Side-chain edits at a nanobody interface with the sigma factor RpoE

The surface covered by the starting nanobody lay mainly on helices toward the C-terminal end of its target, the ECF RNA polymerase sigma factor RpoE from Blautia. It combined a hydrophobic patch with a polar stretch rich in lysine and arginine. All structures and binding effects described here were computed, and would need experiments to confirm them.

The target sequence was: MRINEDNFVEQLKFRNEKALEYVIDNYGRIVKSVIKKHLFSLEYYQEECINDVFLAVWENINSYRAEKSSFTNWIAGISRYKAIDYKRKYLNREQAENLDDVVAGEEDREQLKLIEKELSEEMEEMLSCLNPEDRELFMKLYVDEMEPEEVSRQTGIKKDVIYNRVSRGKRKIRKLFSGQKGENSYEQ

The starting nanobody sequence was: DVQLVESGGGLVQAGGSLGLSCAASGTIGEYNIMGWYRQAPGKQREMVATSSRSGETDYADSAKGRFTISRDNAKNTVYLQMNSLKPEDTAVYYCNYENYKKVLYSKDYWGQGTQVTVSS

Computed backbone of the complex, before any changes:
Amino acid sequence: MRINEDNFVEQLKFRNEKALEYVIDNYGRIVKSVIKKHLFSLEYYQEECINDVFLAVWENINSYRAEKSSFTNWIAGISRYKAIDYKRKYLNREQAENLDDVVAGEEDREQLKLIEKELSEEMEEMLSCLNPEDRELFMKLYVDEMEPEEVSRQTGIKKDVIYNRVSRGKRKIRKLFSGQKGENSYEQ
Amino acid sequence: DVQLVESGGGLVQAGGSLGLSCAASGTIGEYNIMGWYRQAPGKQREMVATSSRSGETDYADSAKGRFTISRDNAKNTVYLQMNSLKPEDTAVYYCNYENYKKVLYSKDYWGQGTQVTVSS
């Protein structure tokens, strides 16, 4: 049976694993975008968090209510919630007891929107120190996961210059936010 | 792992000049940024100058016009020529090697540091 936008939710509910592949192929960019933006400081854990989102979709699809939110909004909400749990776990050194206990509902959706707003603002603050060109470059490399060869072709910027701008941008971000958290990336 | 060998520090009078060098060896990434940082007593370590392999450079405002960074890519060596030195340039100077195996993911390697002291 071919999985498409009209049937993948139903096929997930029927436990068709091809429907999960459809979600990964068609919604994976949204999930990656949310996770990378919110777990910017926890790069090591991003892939695990992304995988947990797809597992949560698989395990909780029966709680999805299309009349209350689009699938895009629902999976983005799960992604934000998982990112917050990872941030709490690894920044506060606490073990996550149940990363899958959050189910997107109407009340949970409103709460997740507030959290998304705060996390998006944090990411925007961190990137606000970059000029528009460097911010766009970081978004292409980090959020869109573009290869530096492709970015170079699109922009005309040499790859070596791309790496230099990445280094400079990281330095600016570390300088501006080290005093807020007391972190110093140069301490070693 | 990357190993860094620094040389060139010392004591100099205000207005004088010093040259620093730093040679990198070991696992060399296709893309890397080499540079010099410094740390005065009681202060945070700060960037002085950096250079990419193709010669793209960045300088701290305090270094512009007085310091020049250059590279010899065949030797994986970075140089810092410091002119018109001032007492406030007194610090431990650290070589940095920022190794990129993936475009956003780098590992920093640091030298042991070399003391530069500028007397008035």
């Amino acid at each position: 049976m071919r999985i498409n936008e009209d049937n993948f939710v139903e096929q997930l509910k029927f436990r068709n694993e091809k429907a999960l592949e459809y979600v990964i192929d068609n919604y994976g960019r949204i999930v990656k975008s949310v996770i990378k933006k919110h777990l910017f400081s926890l790069e090591y854990y991003q892939e695990e968090c992304i995988n947990d989102v797809f597992l949560a979709v698989w395990e909780n699809i029966n709680s999805y209510r299309a009349e209350k939110s689009s699938f895009t909004n629902w999976i983005a909400g799960i992604s934000r919630y998982k990112a917050i749990d990872y941030k709490r776990k690894y920044l506060n050194r606490e073990q996550a007891e149940n990363l899958d206990d959050v189910v997107a509902g109407e009340e949970d959706r409103e709460q997740l929107k507030l959290i998304e707003k705060e996390l998006s603002e944090e990411m925007e603050e961190m990137l606000s120190c970059l000029n528009p060109e460097d911010r766009e470059l970081f978004m292409k490399l980090y959020v869109d996961e573009m290869e530096p060869e492709e970015v170079s072709r699109q922009t005309g910027i040499k790859k070596d210059v791309i790496y230099n701008r990445v280094s400079r941008g990281k330095r600016k971000i570390r300088k501006l936010f080290s005093g807020q958290k007391g972190e110093n990336s140069y301490e070693q | 792992d990357v190993q860094l060998v620094e040389s060139g520090g010392g004591l100099v009078q205000a207005g004088g000049s010093l040259g620093l060098s730093c040679a990198a060896s070991g696992t060399i990434g296709e893309y890397n940024i080499m540079g010099w940082y410094r740390q005065a007593p009681g202060k945070q370590r700060e960037m002085v100058a950096t250079s990419s392999r193709s010669g793209e450079t960045d300088y701290a405002d305090s270094a512009k016009g007085r310091f020049t960074i250059s590279r010899d890519n065949a030797k994986n060596t970075v140089y810092l020529q410091m002119n018109s030195l001032k007492p406030e340039d007194t610090a431990v100077y650290y070589c940095n090697y920022e190794n990129y195996k993936k475009v956003l993911y780098s590992k920093d390697y640091w030298g042991q540091g070399t003391q530069v002291t500028v007397s008035s």

Residues are numbered sequentially along each chain, without an antibody numbering scheme. At the outset, the binder's CDR1 and CDR2 loops lay along the target from Lys159 to Arg171, while CDR3 reached the hydrophobic patch around target Leu141 and Tyr142. Each step was made on, and compared with, the best design so far, called the working design.

The first step changed glutamate 30 to lysine and arginine 53 to isoleucine, and was predicted to be unfavorable. Binder Glu30 had held no steady contact, and Arg53 had only grazed target Asp160. The variant could not be placed with confidence, and such sparse contacts did not explain the decline. Both edits were discarded.

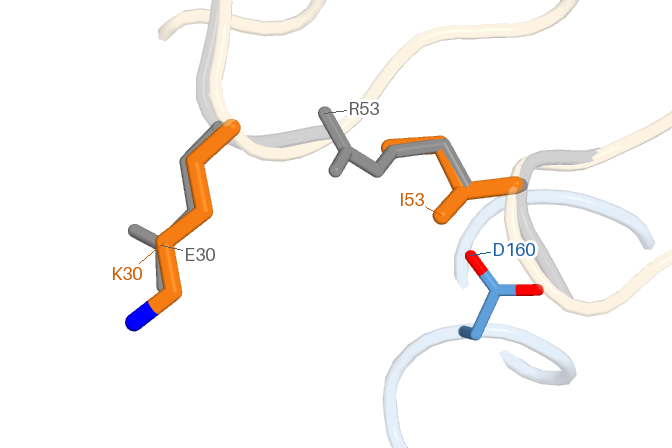
Glutamate 30 to lysine and arginine 53 to isoleucine near target Asp160, overlaid on the earlier pose, with old side chains gray, new ones orange and target residues blue. The close-ups each come from a single predicted structure, whose polar contacts are dashed; a bond that most other predictions lack is treated as absent in the text.

For the variant changing tyrosine 100 to phenylalanine and lysine 107 to isoleucine, both in CDR3, predicted affinity improved. Without its hydroxyl, the ring at 100 still lay against target Tyr163, but exchanged Val166 for Ser167. Neither side chain at 107 made steady contact, while binder Tyr37 gained packing against target Arg171. The two edits were kept, although their contributions could not be separated.

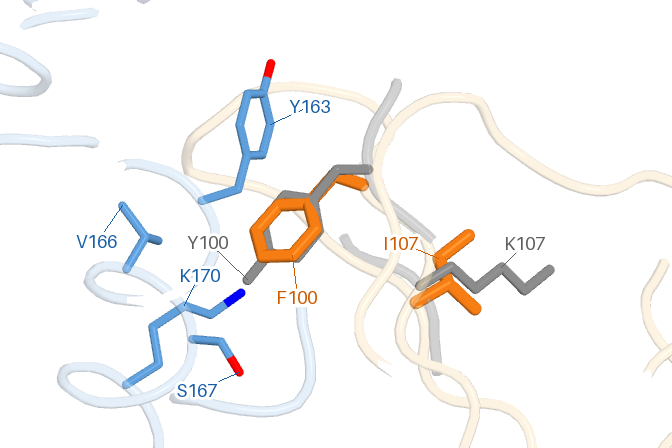
Tyrosine 100 to phenylalanine and lysine 107 to isoleucine, with target Tyr163, Val166, Ser167 and Lys170.

The model indicated that changing asparagine 99 to tyrosine and aspartate 108 to leucine strengthened the interface. Binder Asp108 had formed a salt bridge with target Arg174, whereas leucine only brushed Arg174, Ser185 and Tyr186. Position 99 had no steady partner before or after. The binder shifted, and the contacts offered no clear reason for the gain. Both edits entered the working design.

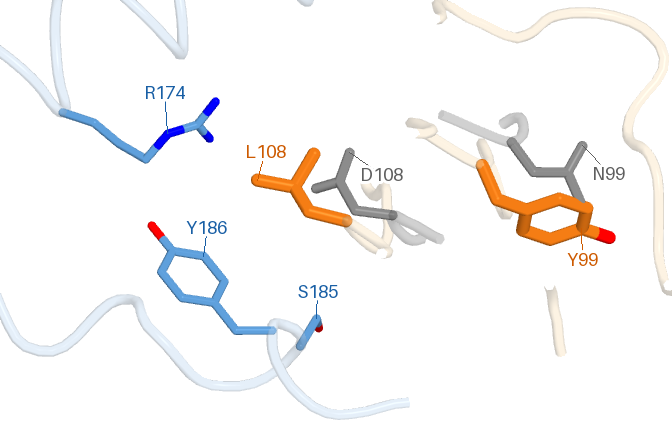
Asparagine 99 to tyrosine and aspartate 108 to leucine, with target Arg174, Ser185 and Tyr186.

The variant changing tyrosine 109 to glutamate was expected to bind more weakly than the working design. The tyrosine had lightly touched target Ser185 and Gln188, but glutamate found no lasting partner. The pose moved, and binder Asp58 lost its salt bridge to target Arg168, so the cost may have arisen partly at a distance. Tyrosine was retained.

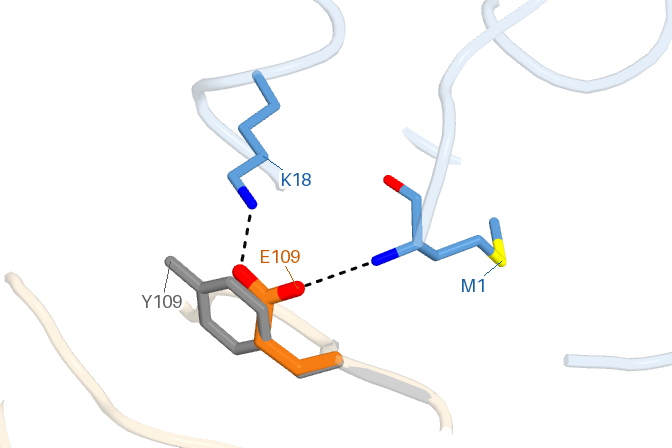
Tyrosine 109 to glutamate, with target Met1 and Lys18 and the old binder overlaid on the new pose.

Changing phenylalanine 100 to isoleucine lowered predicted binding sharply, and the edit was dropped. The phenylalanine had rested on target Tyr163, as the original tyrosine had, whereas isoleucine yielded no reliable pose. This suggested that the position needed a flat aromatic ring, for which a branched hydrophobic side chain was a poor substitute.

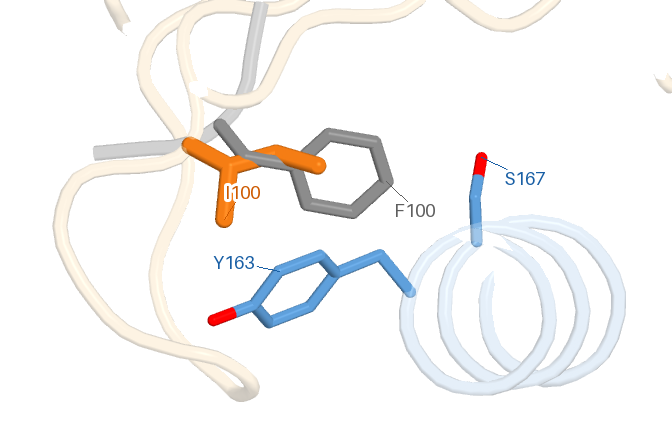
Phenylalanine 100 to isoleucine, with target Tyr163 and Ser167.

Following the edit of isoleucine 33 to asparagine in CDR1, the modelled complex was less stable. Both side chains packed against target Asn164, but the amide added no hydrogen bond, perhaps leaving a polar group unsatisfied. Binder Glu56 gained a salt bridge to target Arg165, while Asp58 lost its own to Arg168 and other packing thinned. Isoleucine stayed.

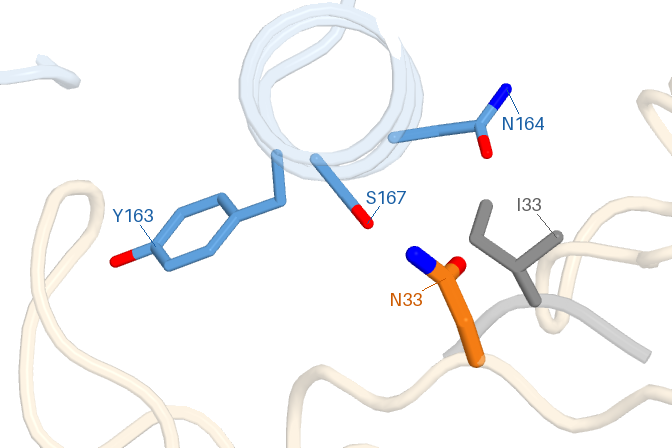
Isoleucine 33 to asparagine, with target Tyr163, Asn164 and Ser167.

Changing leucine 104 to tyrosine was computed to be unfavorable and was not kept. The leucine had nestled among target Phe138, Leu141, Tyr142 and Val166. In a shifted pose, tyrosine preserved the backbone hydrogen bond to target Lys170 but packed only against Tyr142. The long, rigid ring probably fitted this hydrophobic hollow less well.

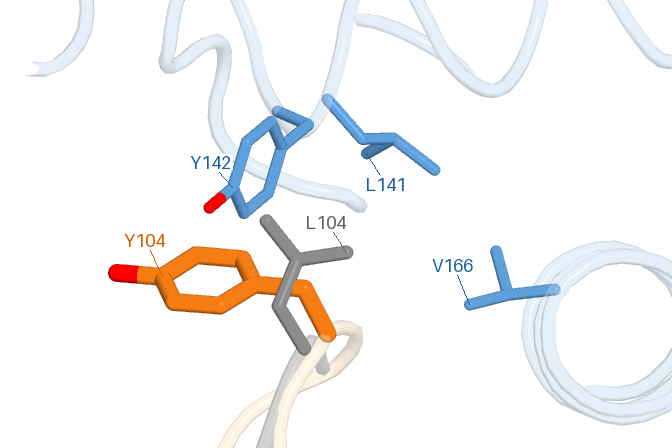
Leucine 104 to tyrosine, with target Leu141, Tyr142 and Val166 and the old binder overlaid on the new pose.

For the variant changing valine 103 to tyrosine, predicted affinity declined steeply. The valine had sat against target Leu141, Pro148 and Tyr163, and its replacement left no trustworthy pose. A space suited to a small branched side chain presumably could not take a phenol ring, and valine remained.

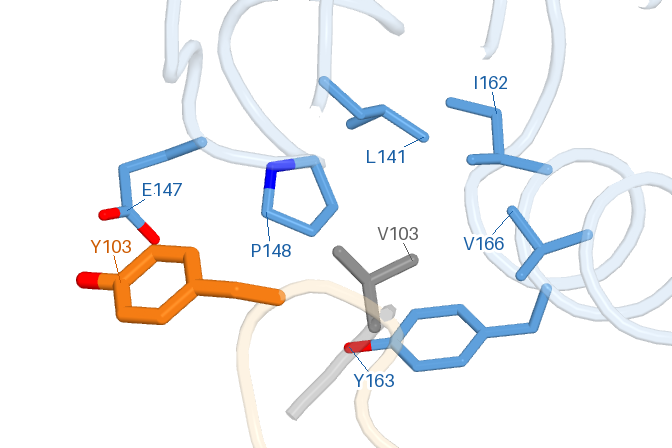
Valine 103 to tyrosine, overlaid on the earlier pose, with target Leu141, Glu147, Pro148, Ile162, Tyr163 and Val166.

According to the model, changing both tyrosine 31 and tyrosine 109 to threonine weakened the interface. Binder Tyr31 had spanned target Lys159, Asp160 and Tyr163, of which the shorter threonine reached only Tyr163. Position 109 lost its faint contacts, and the pose shifted. Either loss of reach could have been responsible, and both tyrosines were retained.

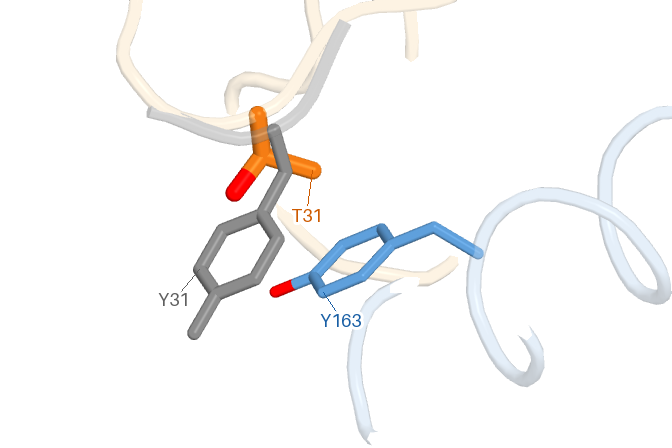
Tyrosine 31 to threonine, with target Tyr163 and the old binder overlaid on the new pose.

The variant changing aspartate 58 to histidine and isoleucine 107 to tyrosine was expected to bind less tightly. Binder Asp58, in CDR2, had formed salt bridges with target Arg168 and Arg171, whereas histidine merely packed against Arg168. Position 107 lost its contact with target Ser185. Binder Tyr37, Asn96 and Glu98 made new polar contacts with that same Arg171, apparently without compensating. Neither edit was kept.

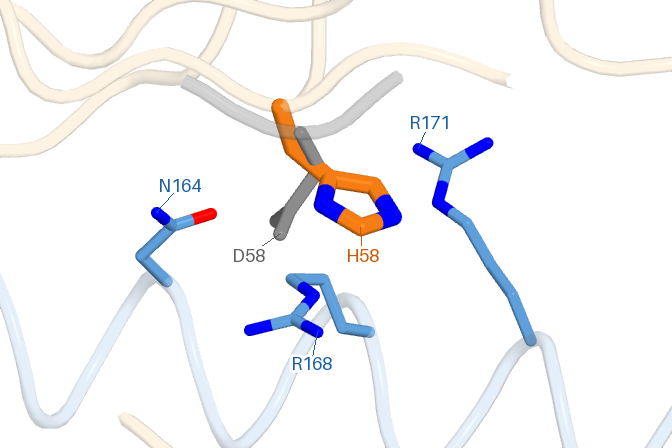
Aspartate 58 to histidine, with target Asn164, Arg168 and Arg171.

Changing lysine 101 to phenylalanine raised predicted binding. The lysine had lacked a steady partner, but in a shifted pose the ring packed against target Glu17, Leu20, Glu21 and Ile24, on a helix near the N-terminus. Binder Asp1 also engaged target Arg15 and Glu17, although Leu104 gave up some packing. Covering this additional, partly hydrophobic surface plausibly explained the gain, and the edit was carried forward.

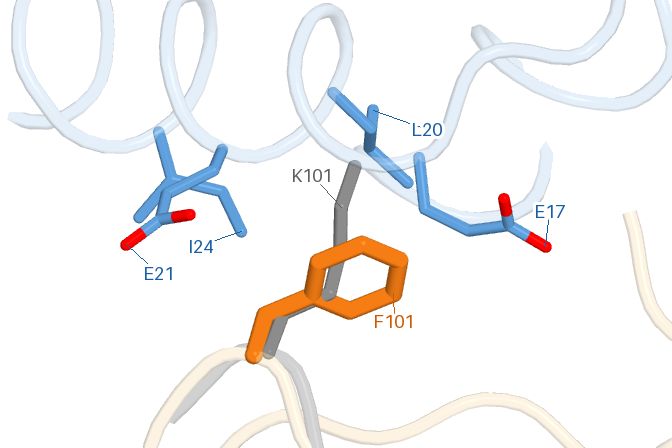
Lysine 101 to phenylalanine, with target Glu17, Leu20, Glu21 and Ile24 and the old binder overlaid on the new pose.

Following the edit of tyrosine 105 to phenylalanine, the modelled complex was far more stable. The tyrosine had packed against target Ile24, Ile50, Asn51 and Phe54 and hydrogen-bonded to Glu47. Phenylalanine gave up Ile50 and Glu47 but added Leu20, Leu55 and Tyr186, suggesting that the ring settled better into a largely nonpolar pocket without its hydroxyl. Binder Lys102 meanwhile moved its salt bridge from target Asp25 to Glu47 and hydrogen-bonded to Asn51. The edit was adopted.

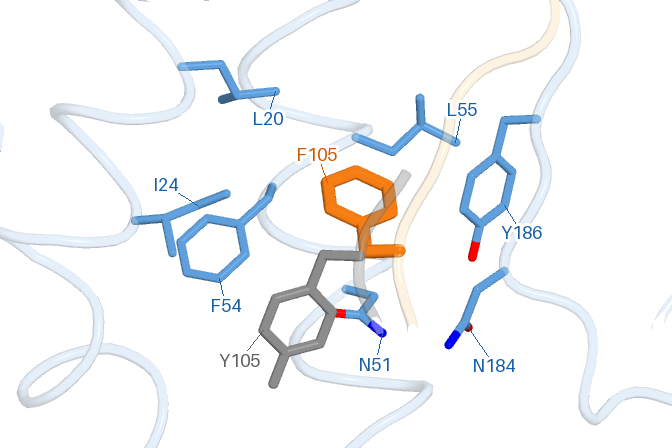
Tyrosine 105 to phenylalanine, with target Leu20, Ile24, Asn51, Phe54, Leu55, Asn184 and Tyr186.

Changing lysine 102 to phenylalanine was predicted to be strongly unfavorable. The ring could replace neither the salt bridge to target Glu47 nor the hydrogen bond to Asn51, and only skimmed Tyr163. Binder Asp1 and Thr27 also lost contacts near the target's N-terminus. Unlike the unpaired lysine formerly at 101, this one had partners that seemed to matter, and it was retained.

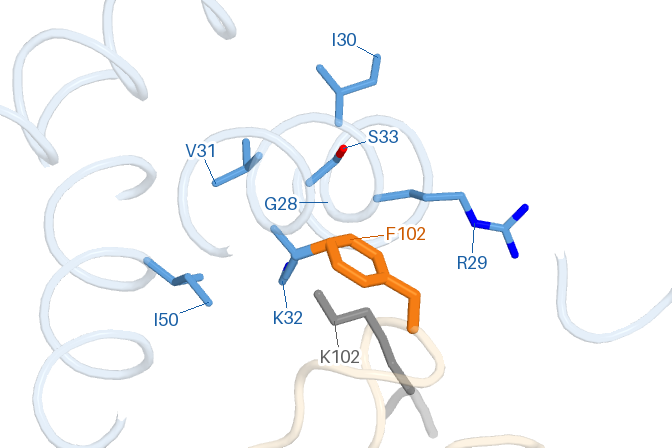
Lysine 102 to phenylalanine, with target Gly28 to Ser33 and Ile50.

For the variant changing tyrosine 31 to tryptophan and arginine 53 to proline, computed affinity fell markedly. Tryptophan still covered target Lys159, Asp160 and Tyr163 but lacked the hydrogen bond to Lys159. Proline, like arginine, scarcely met Asp160, though it may have constrained the CDR2 backbone. Binder Val103, Ile107 and Leu108 also lost packing. The cost could not be assigned to either edit, and both were dropped.

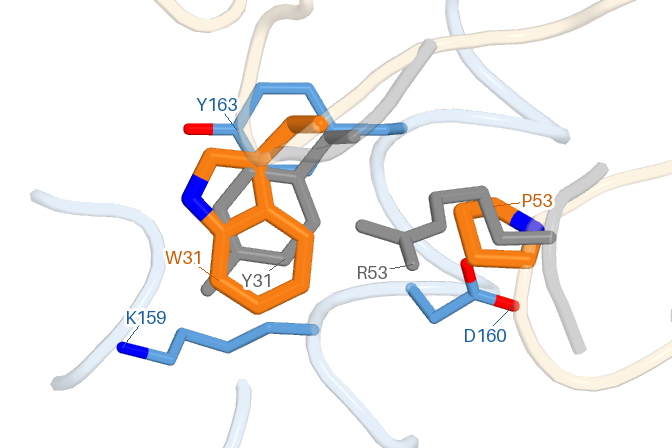
Tyrosine 31 to tryptophan and arginine 53 to proline, with target Lys159, Asp160 and Tyr163.

In the model, returning tyrosine 99 to asparagine greatly weakened the interface. Although it had no steady contact when introduced, the tyrosine by now packed against target Glu17 and hydrogen-bonded to Glu21. Asparagine, probably too short to do both, gave no dependable pose. This single edit showed the value of Tyr99 in the current design, where it stayed.

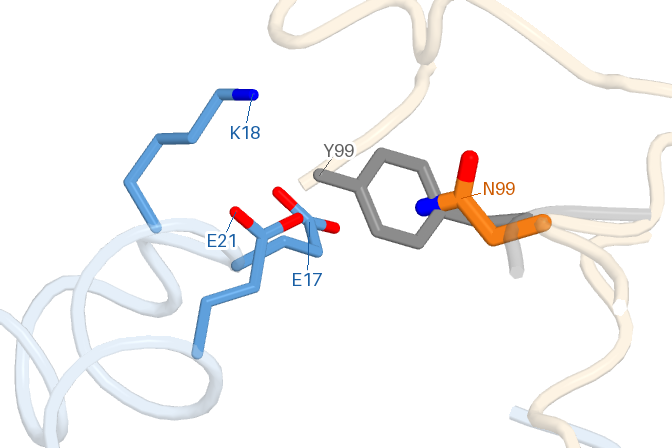
Tyrosine 99 to asparagine, overlaid on the earlier pose, with target Glu17, Lys18 and Glu21.

The variant changing tyrosine 31 to phenylalanine and phenylalanine 101 to tyrosine was expected to bind much more weakly. Binder Phe31 kept its packing but could not hydrogen-bond to target Lys159, while Tyr101 lost hold of target Glu17, Leu20 and Ile24. The pose shifted, and binder Asp1 lost its hydrogen bonds. Removing one hydroxyl, adding the other, or both could have been the cause, and neither edit was kept.

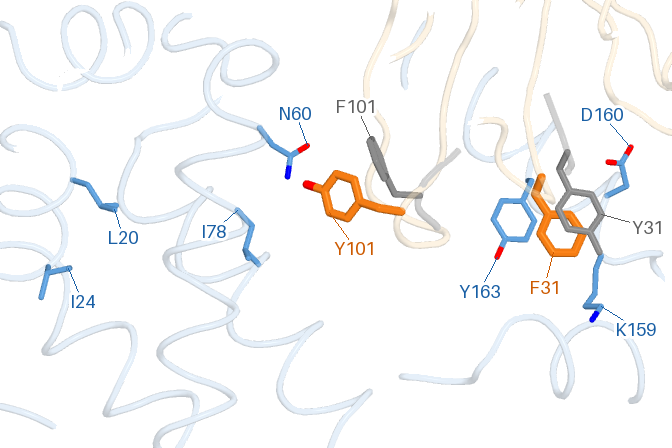
Tyrosine 31 to phenylalanine and phenylalanine 101 to tyrosine, with target Leu20, Ile24, Asn60, Ile78, Lys159, Asp160 and Tyr163.

Changing phenylalanine 105 to tryptophan lowered predicted binding substantially. The indole kept most of the pocket contacts but lost target Tyr186, and binder Ile107 and Leu108 lost contacts along the target strand at Ser185 and Tyr186. The larger ring may have crowded that strand away. Phenylalanine, the smallest of the three aromatics tried here, was retained.

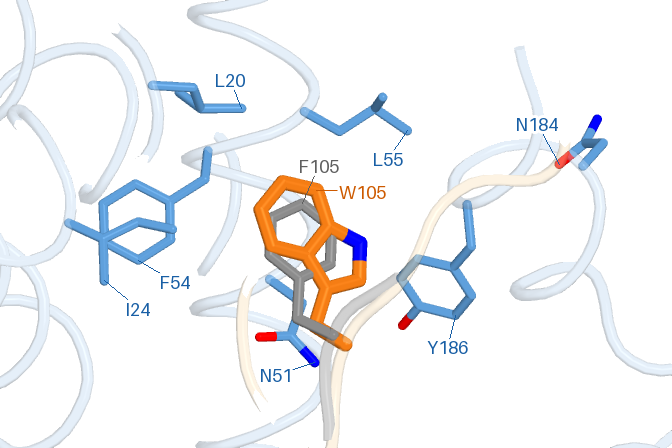
Phenylalanine 105 to tryptophan, with target Leu20, Ile24, Asn51, Phe54, Leu55, Asn184 and Tyr186.

Following the edit of threonine 50 to aspartate in CDR2, the modelled complex was less stable. Threonine had just touched target Arg171, and aspartate formed a salt bridge with it. However, binder Asp58 lost its hydrogen bond to target Asn164, and Leu108 its packing on Ser185. The new ion pair apparently did not repay these losses or the cost of desolvating a charge, so threonine remained.

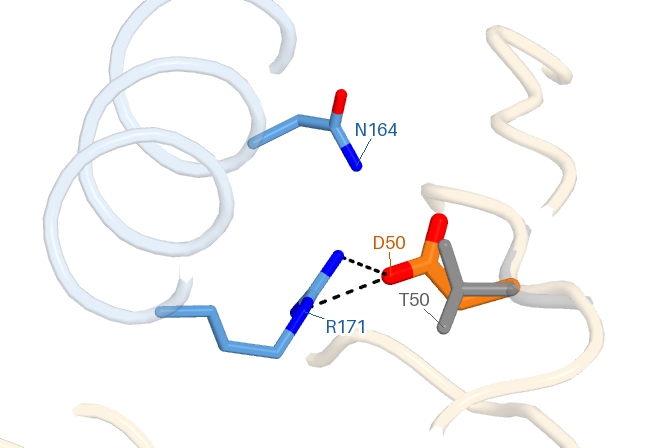
Threonine 50 to aspartate, with target Asn164 and Arg171.

The best design overall was the one reached by changing tyrosine 105 to phenylalanine. It differed from the start at Tyr99, Phe100, Phe101, Phe105, Ile107 and Leu108, all in CDR3. Its interface was modelled with confidence, and its predicted binding was far better than that of the starting nanobody.

Its sequence was: DVQLVESGGGLVQAGGSLGLSCAASGTIGEYNIMGWYRQAPGKQREMVATSSRSGETDYADSAKGRFTISRDNAKNTVYLQMNSLKPEDTAVYYCNYEYFFKVLFSILYWGQGTQVTVSS

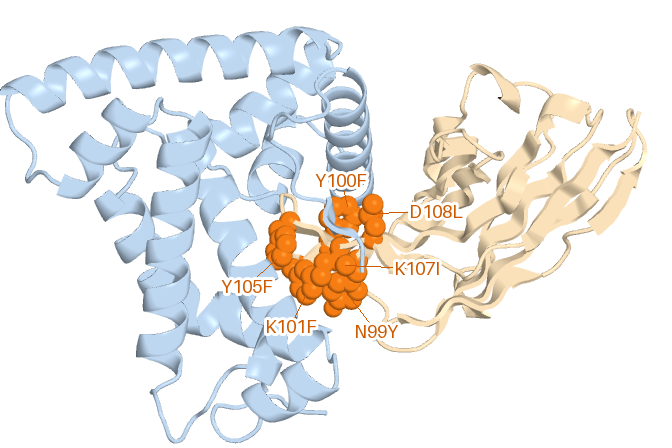
The whole final complex, with the target pale blue, the binder pale orange and side chains that differ from the start as orange spheres.

Taken together, the predictions favored a CDR3 that bridged the target's N-terminal and C-terminal helices with closely fitted side chains. They favored phenylalanine at binder position 105 in the pocket around target Phe54, phenylalanine at 101 against Leu20 and Ile24, and an aromatic ring at 100 against Tyr163. Compact aliphatic residues suited binder positions 103 and 104 near target Leu141, as did isoleucine at 33 against Asn164. Binder Ser106 to Leu108 lay along the target's C-terminal strand, although their roles were not tested singly.

The polar contacts favored were binder Lys102 with target Glu47 and Asn51, and binder Tyr99 with target Glu21. Evidence for keeping binder Tyr31 against target Lys159, and Asp58 against Arg168, came only from paired edits. The predictions argued against bulkier rings at binder positions 103 to 105, a hydroxyl at 105, loss of the ring at 99 or 100, and new acidic residues at 50 or 109, even where a salt bridge resulted.